A tryptophan on a surface loop is the landmark of this site on small ribosomal subunit protein bS6 from Leptospira biflexa serovar Patoc. The binder is a nanobody. All structures and effects on binding here are computed predictions, not laboratory measurements.

Target sequence: MRNYEITNILREGNVEETKSAVKELLSKYNFTIQGEEDWGSKRLWHPVGQDEQGHFTLIKCSGSPTEVAKIEHEFKLNVNILKTLVIRANG

Starting nanobody: EVQLVESGGGLVQPGGSLTLSCAASGFTISGYLMAWYRQAPGKKRELVAYIWGEDYIDYMKSVKGRFTISRDNAKNSVYLQMNSLRAEDTAVYYCAAFNLRTTDDYWGQGTLVTVSS

Numbering runs sequentially along each chain, without an antibody scheme. The landmark, target Trp45, is surrounded by binder Leu33, Tyr50, Phe98 and Leu100, while framework Tyr37 hydrogen-bonds to its backbone. In the binder's CDR2, Trp52 and Tyr56 cover the strand carrying target Leu85. CDR3 forms backbone hydrogen bonds to target Lys42, and its Arg101 pairs with target Glu37. This design is the current lead until a mutant outranks it, and only such a mutant's edits carry forward.

Tyr56Ser + Phe98Asn + Leu100Met ranks lower. The original side chains touch target Leu85, Val86, Trp45 and Phe56, but the mutant cannot be placed reliably. Trading aromatic rings for small polar groups probably removes useful nonpolar surface.

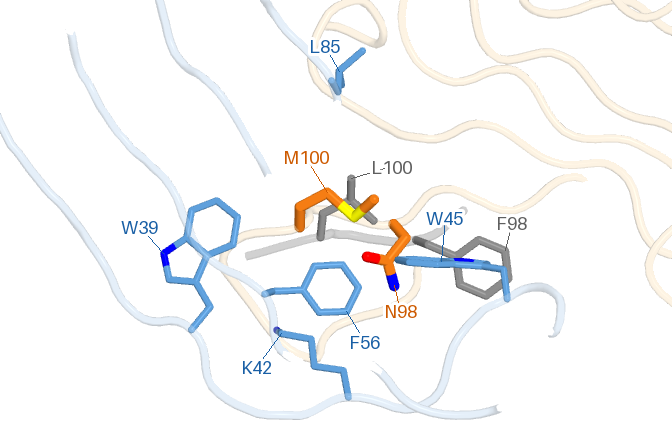
Leu100Met and Phe98Asn, with old side chains in gray, new ones in orange, and target Trp39, Trp45 and Phe56 in blue. Each close-up shows one of several predicted models, with close polar atoms joined by dashes; the text counts only contacts that most of the models share.

Trp52Ile + Asn99Asp ranks about level with the current lead. Binder Ile52 keeps target Leu85 and exchanges Ile87 for Trp45, while Asp99 finds no steady partner. CDR3 loses backbone hydrogen bonds to target Lys42 but brings its Thr103 against that residue, so gains and losses may cancel.

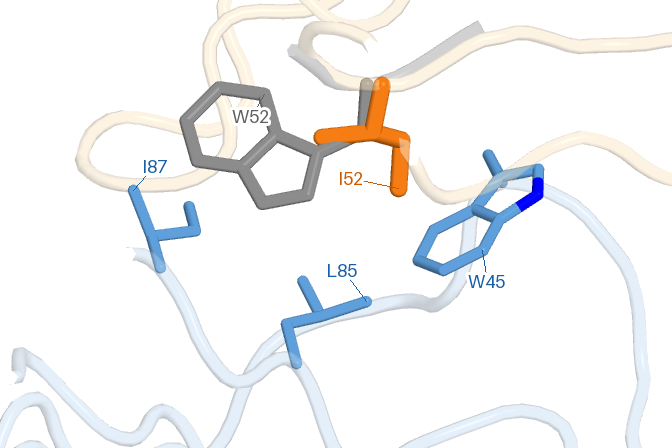
Trp52Ile beside target Trp45, Leu85 and Ile87.

With Tyr32Ala + Trp52Ile + Leu100Phe, the ranking hardly moves. Binder Phe100 retains the leucine's contacts and also reaches target Trp39 and Leu85. Binder position 32 has no steady contact before or after, and Ile52 again shifts toward target Trp45. Broader contact brings no evident benefit in this combination.

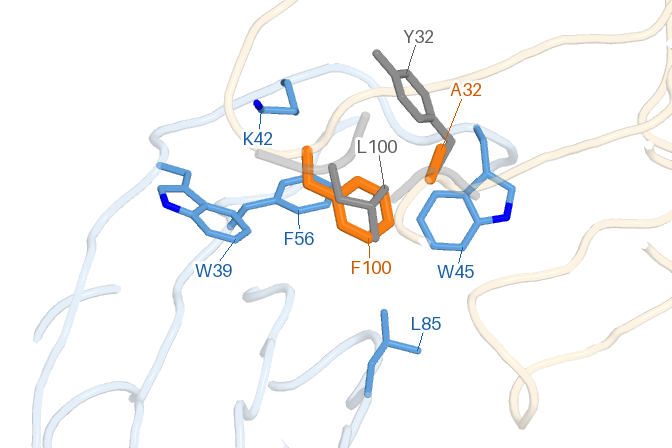
Leu100Phe and Tyr32Ala with target Trp39, Trp45, Phe56 and Leu85.

Leu33Phe + Arg101Gln + Thr103Tyr ranks far lower, and no dependable binding mode emerges. Glutamine lacks the charge that pairs binder Arg101 with target Glu37, and phenylalanine may crowd target Trp45 where leucine fits. Either could contribute.

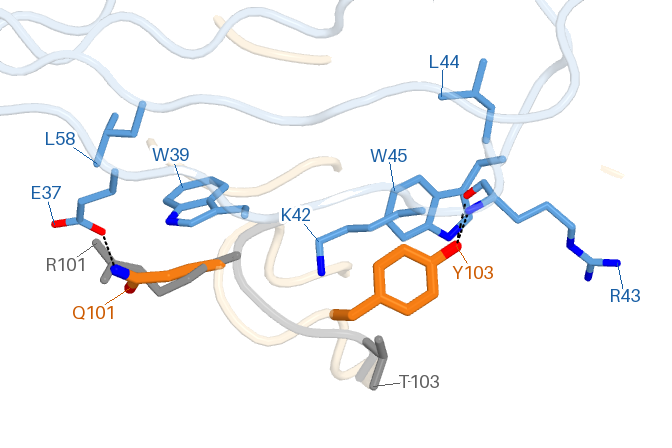
Arg101Gln and Thr103Tyr with target Glu37, Trp39 and Lys42.

Tyr50Trp + Trp52Ile + Arg101His also falls far lower, with its placement uncertain. The edits remove the hydroxyl that binder Tyr50 offers target Lys83, along with the arginine facing target Glu37. These are likelier causes than Ile52, which earlier mutants tolerate.

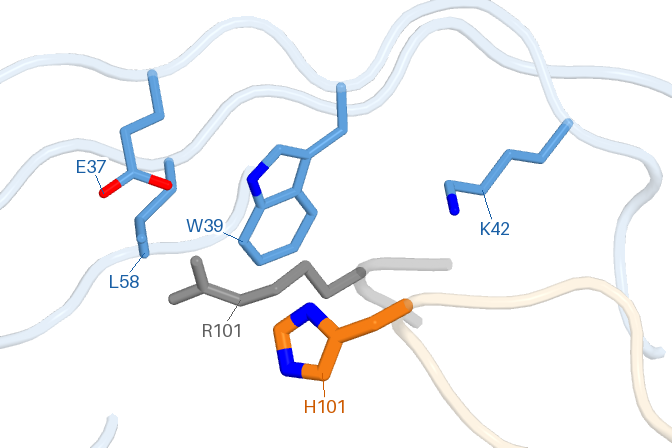
Arg101His near target Glu37, Trp39 and Lys42.

Leu33Ile + Tyr56Ile + Thr103Glu leaves the rank essentially unchanged. Binder Ile33 still meets target Trp45, and Ile56 keeps target Leu85 while losing the tyrosine's hydrogen bonds to target Glu72 and Val86. Binder Leu100 slips off target Trp45 and Phe56, but new contacts from Glu103 and the Asn99 backbone to target Lys42 may compensate.

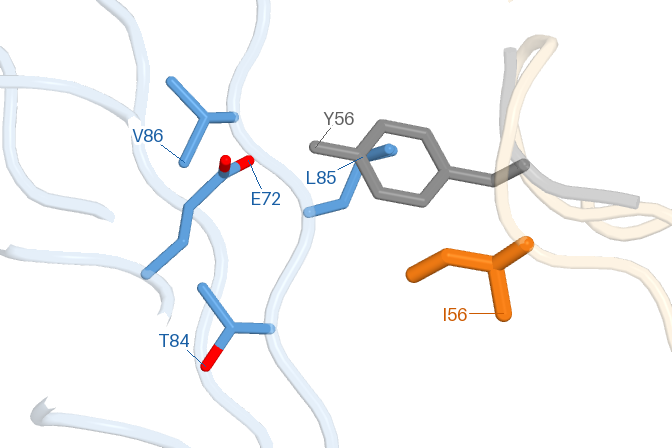
Tyr56Ile with target Glu72, Leu85 and Val86.

Trp52Ile + Ile57Thr + Phe98Tyr ranks higher and becomes the current lead. Where binder Phe98 touches only target Trp45, Tyr98 also lies against target Lys42, Leu44 and Phe56 and hydrogen-bonds to the Arg43 backbone. Binder Asp105 gains a salt bridge to target Arg43, although Tyr56 loses its bonds to target Glu72 and Val86. With binder Ile52 touching only target Leu85 and Thr57 making no steady contact, the tyrosine is the likeliest contributor: its ring suits the nonpolar surface, and its hydroxyl can engage exposed backbone. No mutant isolates it, however.

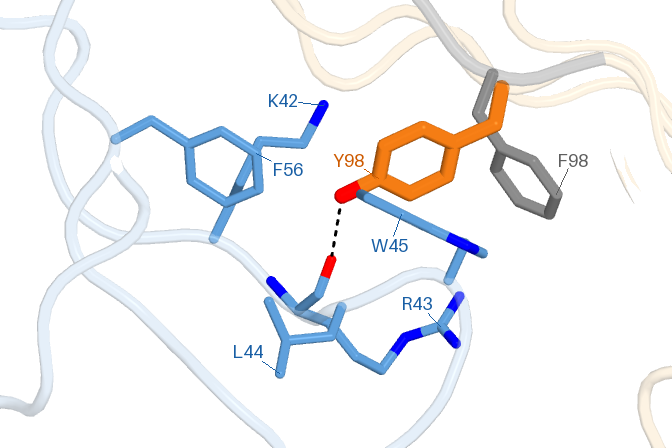
Phe98Tyr among target Lys42, Arg43, Leu44, Trp45 and Phe56.

Leu33Ile + Ile52Leu + Leu100Gln comes out far lower, with no trustworthy pose. In the current lead, binder Leu100 rests on target Trp45 and Leu85. A polar amide plausibly suits that greasy patch poorly, though the shape changes at binder positions 33 and 52 may matter too.

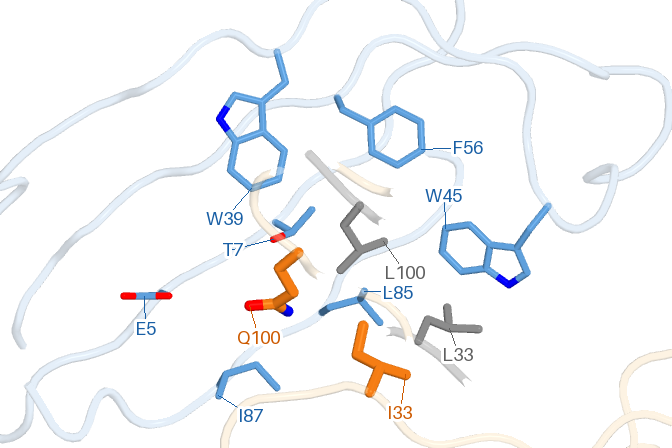
Leu100Gln and Leu33Ile with target Trp45, Phe56 and Leu85.

Ile52Trp + Asp55Asn ranks higher, so both edits pass into the current lead. The restored tryptophan spans target Leu85 and Ile87, where isoleucine reaches only Leu85. Binder position 55 sheds a negative charge without making steady contact. The wider cover may help, but its effect cannot be separated from the charge change.

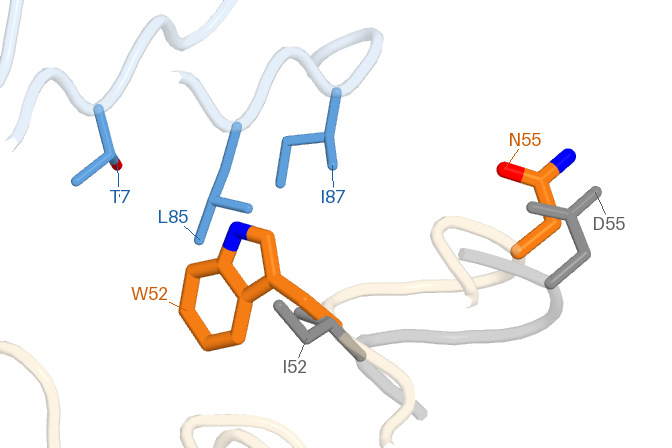
Ile52Trp and Asp55Asn with target Thr7, Leu85 and Ile87.

A far lower rank follows Tyr50Met + Leu100Val + Arg101Leu. Binder Met50 still touches target Trp45, and Leu101 keeps target Trp39. But whereas binder Leu100 sits against target Trp39, Trp45 and Phe56, Val100 only grazes the area, and Tyr98 loses target Lys42 and Leu44. Valine may be too short here, and losing the arginine's charge could add to the cost.

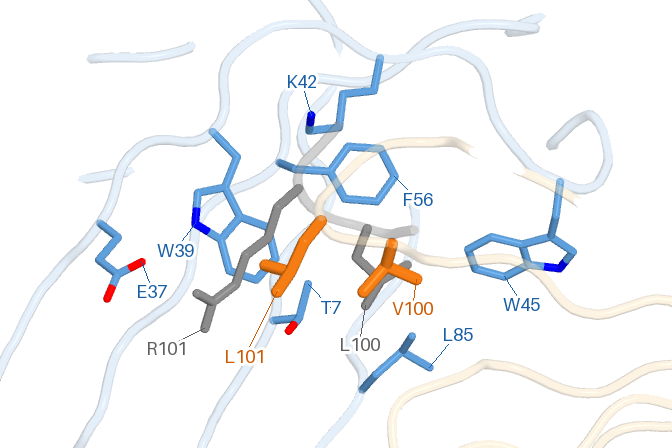
Leu100Val and Arg101Leu near target Glu37, Trp39, Trp45 and Phe56.

Ile29Val + Tyr98Trp + Leu100Phe ranks lower. Binder Trp98 lies along target Arg43, Leu44 and Trp45 but lacks the tyrosine's hydrogen bond to the backbone. Binder Phe100 keeps the leucine's aromatic neighbors and position 29 has no steady contact, which points tentatively to position 98.

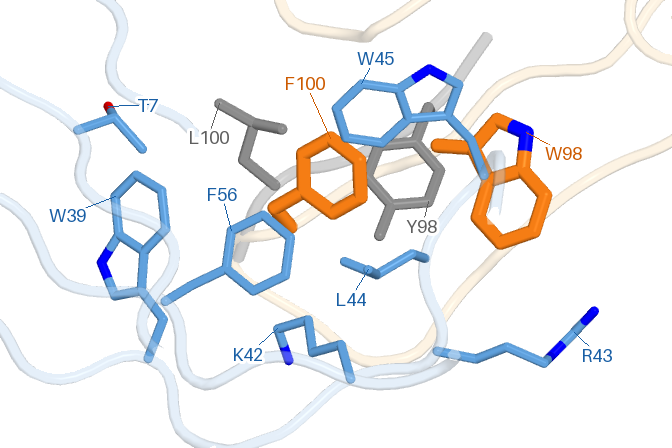
Leu100Phe and Tyr98Trp with target Trp39, Arg43, Leu44 and Trp45.

Tyr98Ile + Leu100Glu + Thr102Trp lands far lower, and the modelled complex is unreliable. The mutant gives up the tyrosine that fits the target loop and replaces a leucine among target Trp39, Trp45 and Phe56 with a carboxylate, which would probably be costly to bury.

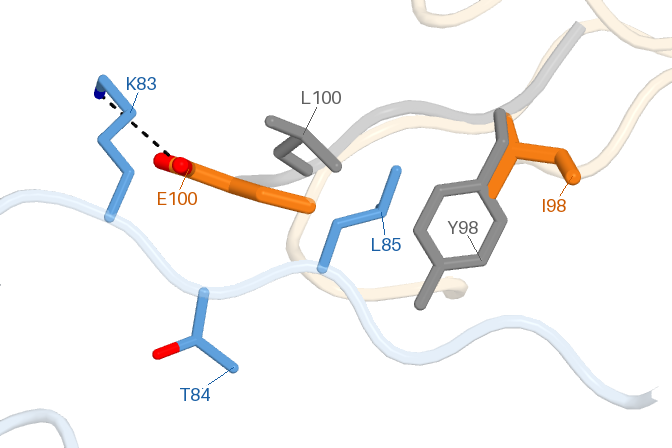
Leu100Glu and Tyr98Ile, with the old binder laid onto the new pose, alongside target Lys83, Thr84 and Leu85.

For Trp52Met + Tyr98Ile, the rank is lower. Binder Met52 preserves the contacts with target Leu85 and Ile87. Ile98, however, retains only target Trp45 and loses the bond to the Arg43 backbone, suggesting that a nonpolar side chain alone cannot replace tyrosine's reach and hydroxyl.

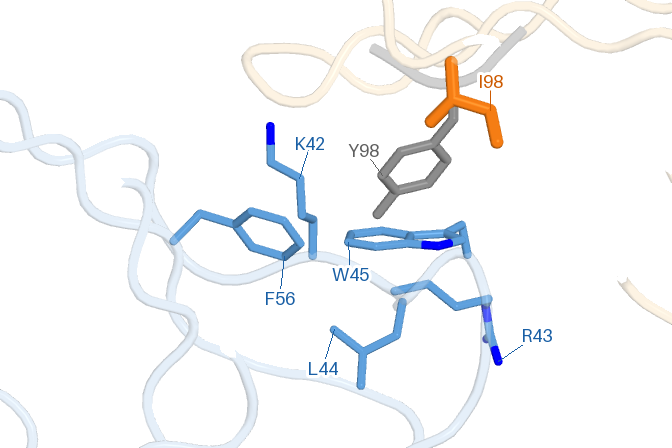
Tyr98Ile among target Lys42, Arg43, Leu44, Trp45 and Phe56.

Leu33Val + Tyr98Lys + Leu100Tyr ranks far lower and has no well-defined pose. All the replaced side chains touch target Trp45. Shrinking one, charging another and enlarging the third probably disrupts the cradle around that ring.

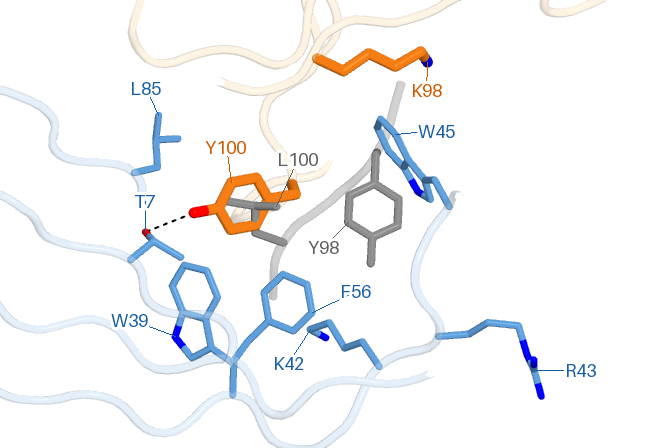
Leu100Tyr and Tyr98Lys near target Trp39, Arg43, Trp45 and Phe56.

Trp52Ile + Leu100Phe roughly ties with the current lead. Binder Phe100 adds target Thr7 and Leu85 to the leucine's contacts, while Ile52 lets go of target Ile87. With binder Tyr98 present, this pairing appears tolerated but offers no advantage.

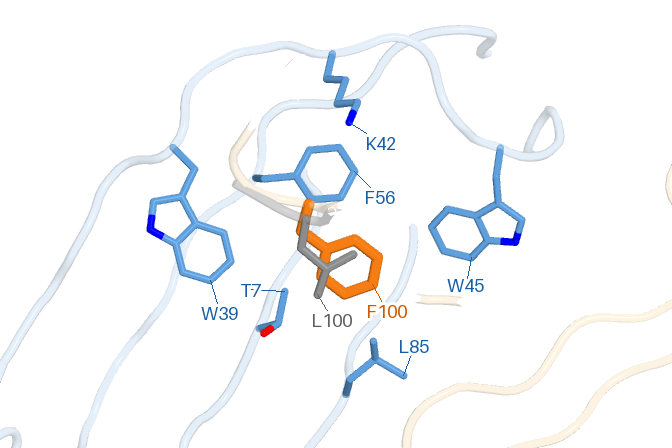
Leu100Phe with target Thr7, Trp39, Trp45, Phe56 and Leu85.

Tyr56Met + Thr102Gln + Asp105Glu places lower. Binder Met56 stays on target Leu85 but loses a hydrogen bond to the target Thr84 backbone, while Gln102 keeps its backbone bond to target Lys42. Despite carrying the same charge, binder Glu105 drops the salt bridge to target Arg43, and Tyr98 loses its bond to that residue too. The loss of these polar anchors may explain the result.

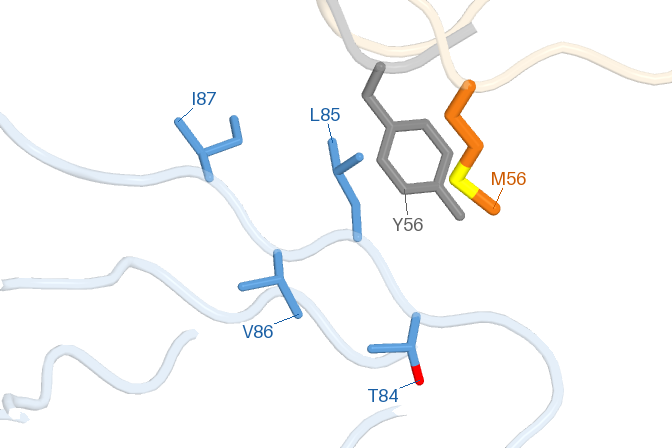
Tyr56Met along target Thr84, Leu85, Val86 and Ile87.

Gly31Ser + Trp52Ile + Thr103Gly ranks higher and takes over as the current lead. Binder Ile52 now covers both target Leu85 and Ile87, as the tryptophan does. Binder Ser31 has no steady partner, and Gly103, like the threonine, only brushes target Lys42. Hydrogen bonds appear from binder Tyr50 to target Lys83 and from the Arg101 backbone to target Lys42, while other contacts disappear. Glycine might let CDR3 settle more easily, but the contacts do not clearly explain the gain.

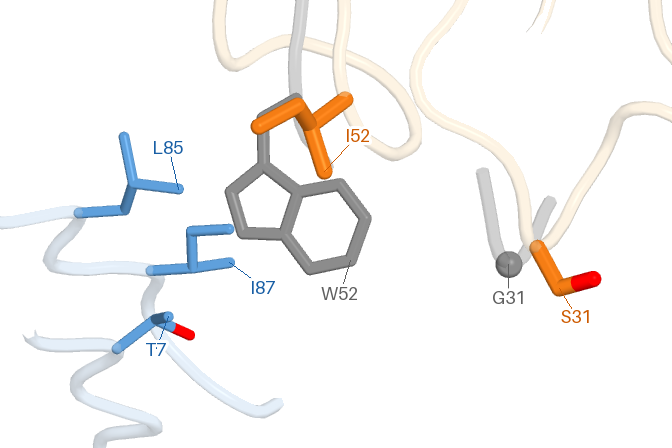
Trp52Ile and Gly31Ser with target Thr7, Leu85 and Ile87.

Tyr98Trp + Leu100Phe ranks far lower. Binder Trp98 again lacks the bond to the target Arg43 backbone. Binder Phe100 gains target Phe56 and Leu85 but loses its backbone bond to target Lys42, and the salt bridge between binder Asp58 and target Lys83 breaks. Since Phe100 is tolerated elsewhere, the tryptophan, alone or crowded by it, is the likelier cause.

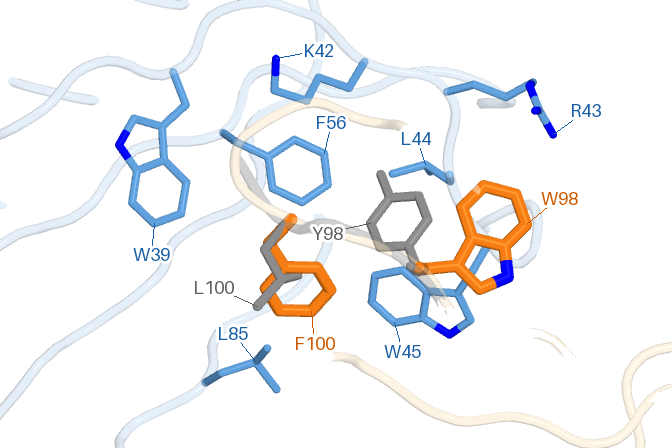
Tyr98Trp and Leu100Phe with target Arg43, Trp45, Phe56 and Leu85.

The best design overall carries Gly31Ser + Trp52Ile + Asp55Asn + Ile57Thr + Phe98Tyr + Thr103Gly. It ranks far higher than the start, and its interface is predicted with confidence.

Final nanobody: EVQLVESGGGLVQPGGSLTLSCAASGFTISSYLMAWYRQAPGKKRELVAYIIGENYTDYMKSVKGRFTISRDNAKNSVYLQMNSLRAEDTAVYYCAAYNLRTGDDYWGQGTLVTVSS

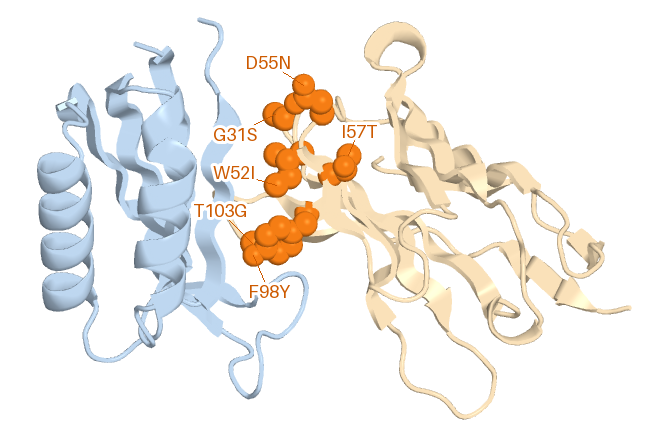
The whole final complex, with the target in pale blue, the binder in pale orange, and side chains that differ from the start as orange spheres.

The predictions favor a binder that encloses target Trp45 with Leu33, Tyr50, Tyr98 and Leu100, while framework Tyr37 holds its backbone and Leu47 meets target His46. At binder position 98 they prefer tyrosine, which combines ring contact with a hydrogen bond to the target Arg43 backbone. Position 100 suits leucine and sometimes accommodates phenylalanine. Over target Leu85 and Ile87, they favor nonpolar cover from binder Tyr56 and from isoleucine or tryptophan at 52. Complementary charges complete the interface, with binder Arg101 facing target Glu37 and binder Asp58 facing target Lys83.

The predictions disfavor mutants that put tryptophan, isoleucine, asparagine or lysine at 98, put a short or polar side chain at 100, or replace binder Tyr50 or Arg101. Each of those edits comes with others, so these cautions are inferred from patterns across mutants.